Mutations in an antibody Fv directed against a Pandoraea bacteriophage protein

The target was a bacteriophage protein from Pandoraea, or possibly one domain of it. Its site comprised several helical segments and neighbouring loops.

Target sequence: MQQQNDQQAQASKGIARLNLDFSTPVKVFIPQSVINACSTYREAVRLAWEKRAHKGMTQSLLASLCDLYAPHVSDYLAKDGDDSKGNRRRELPAEKIDDFERVVGNRAVSQYLMRKAELTIMEEVIAARAA

Starting Fv: VH: EVQLQQSGPELVQPGASVKISCKTSGYSFNVGRMHWVKQSHGKSLEWIGGINISSGKASYKQSFKDKATLTVDKSSSTAYMELNSLTSEDSAVYYCATLPFIYWGQGTLVTVSA VL: DILLTQSPAILSVSPGERVSFSCRASQSVERGVHWFQQRINGSPRLLIEYANSRMSGIPSRFSGSGSGTDFTLTINSVESEDIADYYCQQALDDPYTFGSGTKLEIK

A model of the two together, with the target as the first chain:
Amino acid sequence: MQQQNDQQAQASKGIARLNLDFSTPVKVFIPQSVINACSTYREAVRLAWEKRAHKGMTQSLLASLCDLYAPHVSDYLAKDGDDSKGNRRRELPAEKIDDFERVVGNRAVSQYLMRKAELTIMEEVIAARAA
Amino acid sequence: EVQLQQSGPELVQPGASVKISCKTSGYSFNVGRMHWVKQSHGKSLEWIGGINISSGKASYKQSFKDKATLTVDKSSSTAYMELNSLTSEDSAVYYCATLPFIYWGQGTLVTVSA
Amino acid sequence: DILLTQSPAILSVSPGERVSFSCRASQSVERGVHWFQQRINGSPRLLIEYANSRMSGIPSRFSGSGSGTDFTLTINSVESEDIADYYCQQALDDPYTFGSGTKLEIK
């Protein structure tokens, strides 16, 4: 009952400030040569973040928009796949890729995965011909 | 300003179904999940489930998977929760929330009485 | 499901007093505890996210602490507007769960 009570504190993480609009499909594709330089999924996720459409976007706002646990987002974006104690860092879950790309405004992660899938298929075709 | 406006109170008979709406405004209804929360009279909050707005895929707390059905309509920026086979134990206030719990609807009172 | 135990059920204090709310998780939730305020007839209001991060617009008298299984919400100097129920929530993993709440009363 908003009219009867105190102002609910609006925990704005910059949605209005950044004028964020996710209503249109993401149309920004990263040049293939840049995608080809990614050797790991982590590198593709980091590339997508580095190329984000809104530089004022924070990891905290990204987490809220993608329904992610914010402390894990720093793991997803870390350069090294292992932490200082040798434990494997968490990676962006596959089911969150679409939301992540909508929020950052490019398709780098999908482009990386598509390239990797194409190379695997080509290897199978080559191996079948050699047999 | 982000707002979630829920449908009005429901008084229903046992065995009936009810569909609660949660209309959003002030941001693009196209990322993350819409969550639904039950609050029984004067009691704690209970997470029912969440629906990914982009894909329409829902996940449920186990105790609600046969009780609640979550859907979204992107064209109207509205999320829905349908509760079936109502009993007196379903009498509660139901909330929608997003981002993921920054913005809350005003609540919808459901009263199940014969 | 991760059980959250809040204690006490009721806190009754005078204006200006310091008050602390306890939330204990049945297993480690890292820093994935949020704190909500709910005034009578109101919707929940997020006060603190991730154990200790105060939301924009929340008065500085509110603070949170803890990690793992033990979490605390503190109001340094209670004001009459703070009369409400307070809930903790674990938001690390589905299904998200809430504590049973602590009612704050002002003498």

Binder residues are marked HC (heavy chain) or LC (light chain) and numbered sequentially along each chain; unmarked residues belong to the target. All structures and changes in binding came from computation, not experiment. Each mutant was built from and compared with the working design, the best obtained up to that point.

The first mutant combined LC E30D, R31L, A91M and Y96R. LC E30 had contacted Y69, H72 and R90, the LC R31 backbone had hydrogen-bonded to Y69, and LC A91 and Y96 had grazed Y69 and D67, respectively. Predicted affinity fell sharply. No reliable pose emerged, and no single mutation could be blamed.

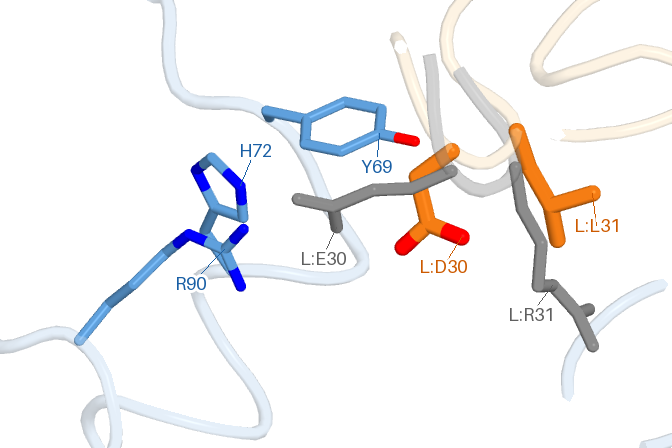
LC E30D and R31L beside Y69, H72 and R90, with old side chains gray, new ones orange and target residues blue. Only one of the repeated predictions is pictured each time, with dashes for its possible hydrogen bonds; the text counts only contacts that most of the models share.

LC S56N and Y96R replaced residues that lay only loosely against Q10 and D67, respectively. Predicted recognition was better, and both were retained. LC N56 remained peripheral, whereas LC R96 formed a salt bridge with D67. That charge pairing was the likelier cause, although it was not tested alone.

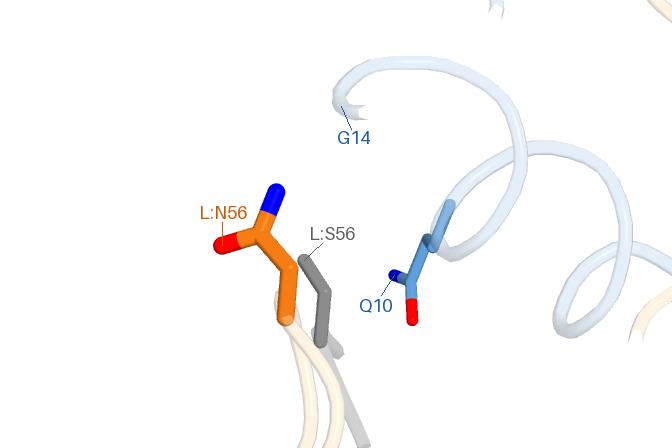
LC S56N near Q10 and G14.

HC G32T was paired with LC L92D. The glycine backbone had hydrogen-bonded to L65 and D99, and the leucine had rested on Y69. The pair left the modelled hold far looser, with no dependable pose. Crowding at the glycine or loss of a nonpolar contact could have been responsible.

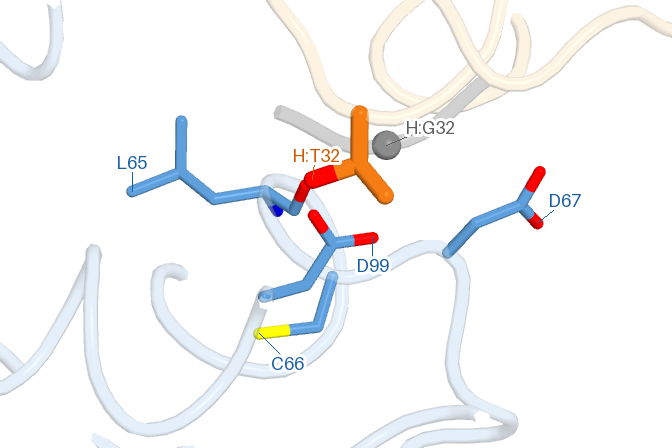
HC G32T, overlaid on the earlier pose, with L65, C66, D67 and D99.

HC Y103F and LC V29L altered residues that had brushed I15 and Y69, respectively. The predicted interaction was weaker than that of the working design. HC F103 packed against Q8 and A11, but LC E30 lost contact with Y69 and H72, and LC R31 lost its bond to Y69. The larger leucine may have displaced these neighbours in CDR-L1.

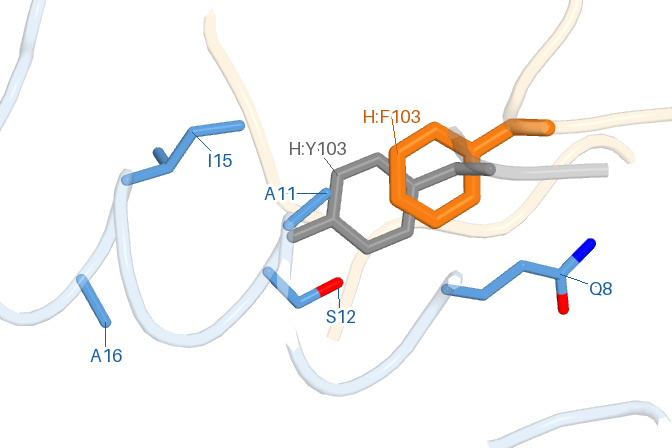
HC Y103F with Q8, A11, S12, I15 and A16.

Another mutant carried HC S28D, V31F, N52K and I102A. HC S28 had contacted D21, F22 and S23, and HC V31 had packed among F22, L65, R102 and V103. HC N52 had hydrogen-bonded to D99, while HC I102 had skimmed I15 and S64. This was predicted to be the weaker binder. HC F31 kept the valine's partners and HC K52 paired with D99, but the pose shifted and hydrogen bonds to D67, D98 and D99 were lost elsewhere. Repulsion between HC D28 and D21 plausibly contributed.

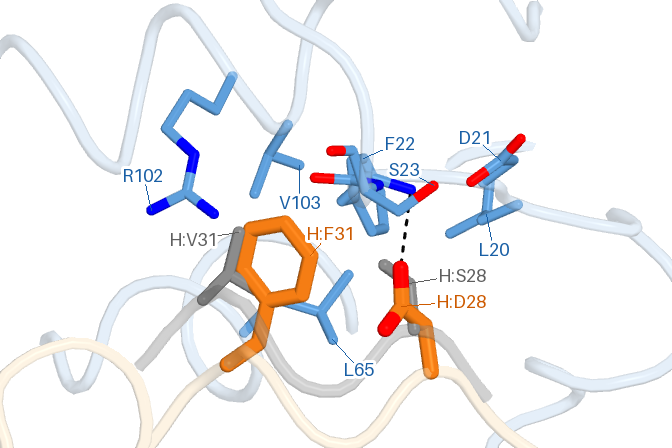
HC V31F and S28D with D21, F22, L65, R102 and V103.

HC N52Q and I102A were combined with LC E30M and Y50A. Besides the contacts already described, these positions supplied the packing of LC Y50 against Y69, A70 and P71 and its hydrogen bond to the A70 backbone. Association was strongly disfavored in the prediction, and no pose was trustworthy. Removing both the aromatic ring and the charge facing R90 may have undermined the light chain's grip.

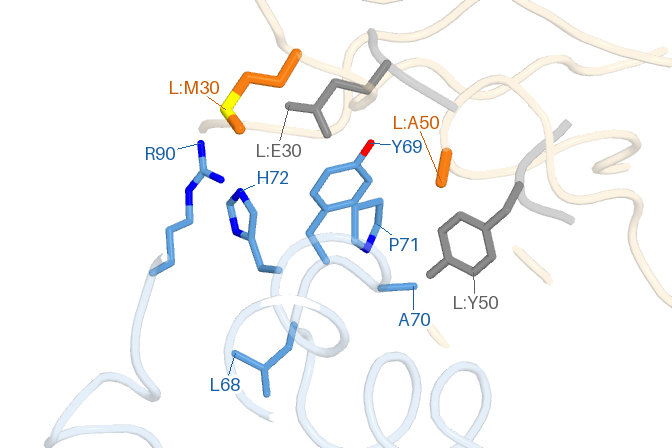
LC Y50A and E30M with Y69, A70, P71, H72 and R90.

LC E30D and G32S changed the glutamate that reached H72 and R90 and a glycine whose backbone bonded to Y69. Computed affinity dropped steeply, and the complex could not be placed with confidence. Aspartate may have been too short, or serine too bulky for the glycine's position.

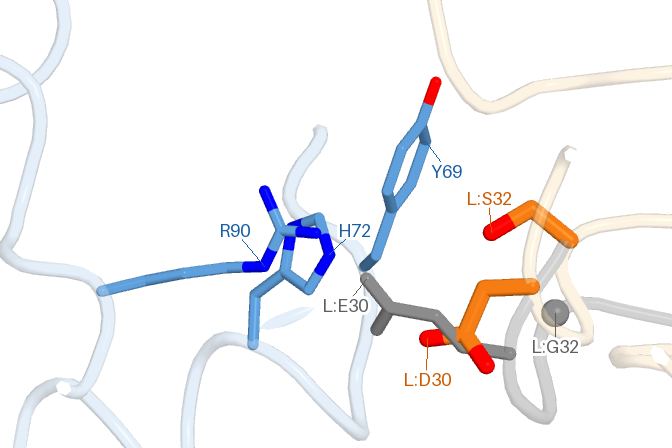
LC E30D and G32S with Y69, H72 and R90.

HC P100K replaced a CDR-H3 proline that had only light contact with S64 and D67. Predicted recognition was much poorer. The lysine packed against both and bonded to the L68 backbone, but the pose moved and HC S28 came away from F22. The proline may have mattered mainly for the shape of its loop.

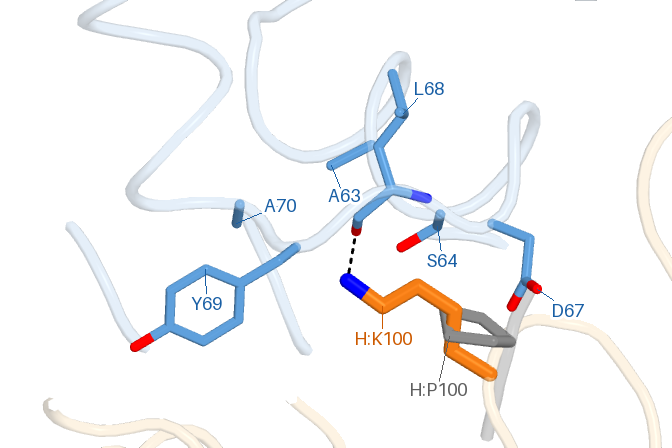
HC P100K with S64, D67, L68 and Y69.

LC N52T changed a CDR-L2 residue with no persistent target contact. It left the predicted hold essentially as it was and was not retained. The threonine likewise made no lasting contact, which probably explained the indifference.

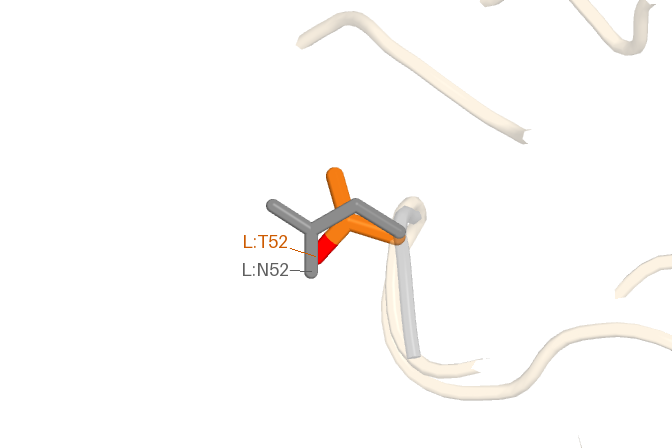
LC N52T, with no target residue near enough to be drawn.

HC N30I and Y103S were introduced with LC R31E and A91V. HC N30 had packed on F22 and bonded to its backbone, and HC Y103 had grazed I15. LC R31 had held Y69 through a backbone bond, while LC A91 had scarcely reached it. The modelled interaction was stronger than that of the working design, and all four were carried forward. HC I30 packed against F22 and R102, LC E31 added a hydrogen bond to Y69, and LC V91 packed against that tyrosine; HC S103 only skirted Q8. Fuller contact with the two aromatic residues probably helped, though the contributions could not be separated.

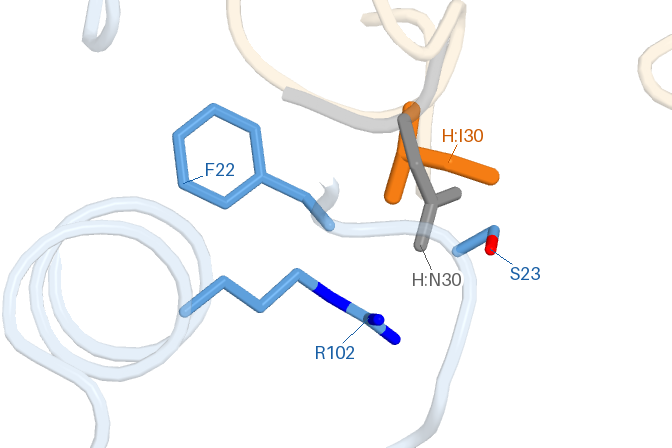
HC N30I with F22, S23 and R102.

HC P100K was then made in this background, where the proline still lay lightly against S64 and D67. The mutant was predicted to be by far the weaker binder. The lysine packed against S64, D67 and L68 without forming a salt bridge. Added contact did not explain the loss, which again suggested a structural role for proline.

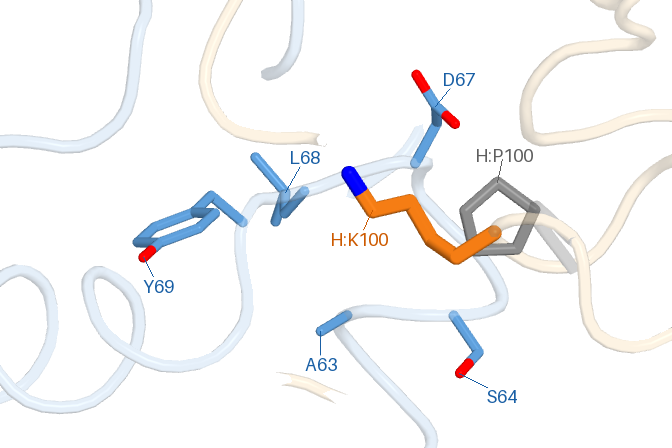
HC P100K with A63, S64, D67, L68 and Y69.

HC V31K replaced the valine lodged among F22, L65, D99, R102 and V103. Predicted association was heavily disfavored. The lysine formed a salt bridge with D99 but lost contact with R102, and the pose shifted, breaking the bonds from HC S28 to D21 and F22. An ion pair apparently could not compensate for placing a charge in this largely nonpolar patch.

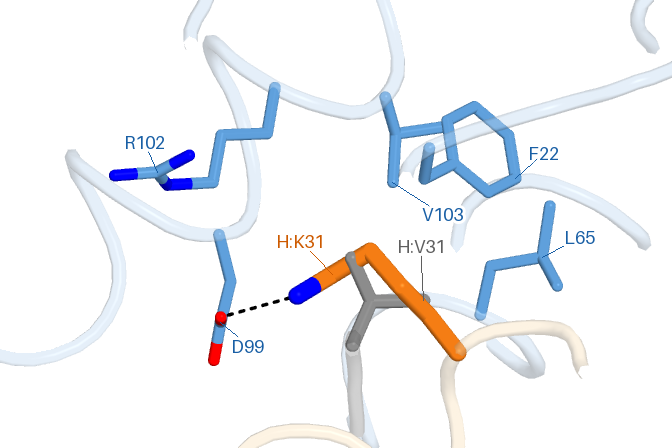
HC V31K with F22, L65, D99, R102 and V103.

HC Y27F, S28T and S103A were combined with LC G32Q. HC Y27 had packed against I15, HC S28 had bonded to D21 and F22, HC S103 had brushed Q8, and the LC G32 backbone had bonded to Y69. Predicted affinity fell greatly, and no credible pose remained. As with LC G32S, a side chain at the glycine position was suspect but was not isolated.

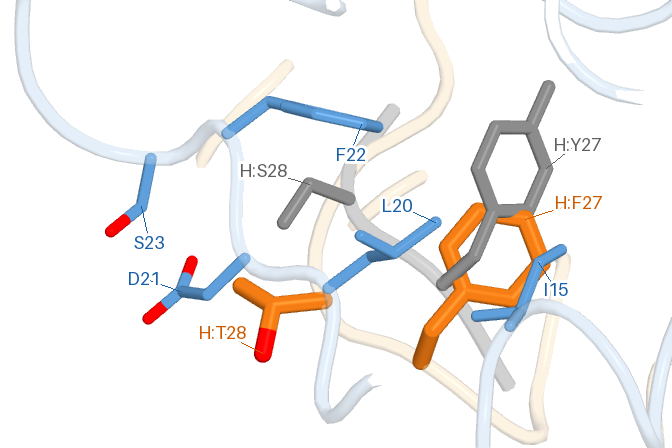
HC S28T and Y27F with I15, D21, F22 and S23.

HC N52K was made alone, replacing the asparagine hydrogen-bonded to D99. Predicted recognition was better, and the mutation was kept. In a shifted pose, the lysine formed salt bridges with D98 and D99 and bonded to the E95 backbone. Its length and charge appeared to suit this acidic helix, suggesting that the earlier mutant containing it had suffered from its other mutations.

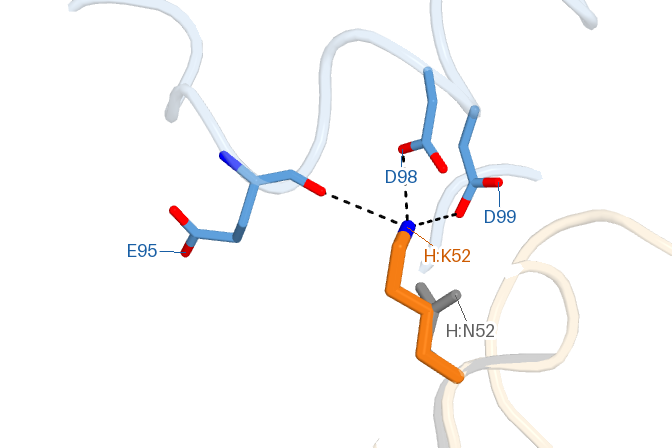
HC N52K with E95, D98 and D99.

This mutant was the best overall and was predicted to bind far better than the starting Fv, with a confidently modelled interface. It carried HC N30I, N52K and Y103S and LC R31E, S56N, Y96R and A91V.

Final Fv: VH: EVQLQQSGPELVQPGASVKISCKTSGYSFIVGRMHWVKQSHGKSLEWIGGIKISSGKASYKQSFKDKATLTVDKSSSTAYMELNSLTSEDSAVYYCATLPFISWGQGTLVTVSA VL: DILLTQSPAILSVSPGERVSFSCRASQSVEEGVHWFQQRINGSPRLLIEYANSRMNGIPSRFSGSGSGTDFTLTINSVESEDIADYYCQQVLDDPRTFGSGTKLEIK

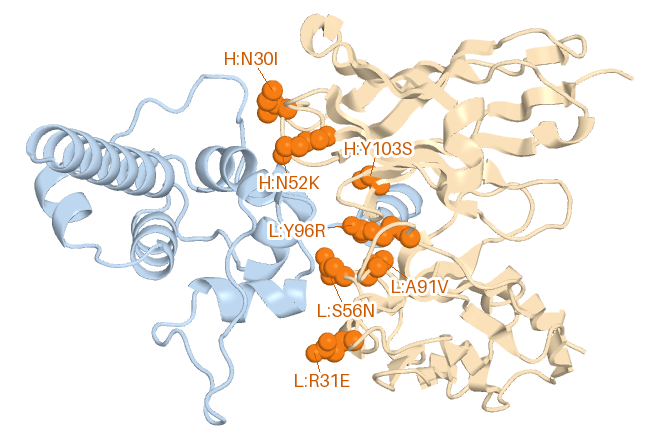
The final complex, with the target pale blue, the binder pale orange and side chains differing from the start as orange spheres.

Overall, the predictions favored positive side chains facing the target's acidic residues: lysine at HC 52 for D98 and D99, and arginine at LC 96 joining HC R33 and H35 at D67. They favored nonpolar HC I30 and V31 against the patch around F22, with HC S28 bonding at its edge. Around Y69, the preferred design offered LC Y50, V91 and L92 for packing, LC E31 for hydrogen bonding, and LC E30 to reach H72 and R90. The clearest changes to avoid were lysine at HC 31 or HC 100. On the less direct evidence of combined mutations, the predictions also favored keeping glycine at position 32 of both chains, retaining LC E30 and Y50, and placing no acidic side chain beside D21.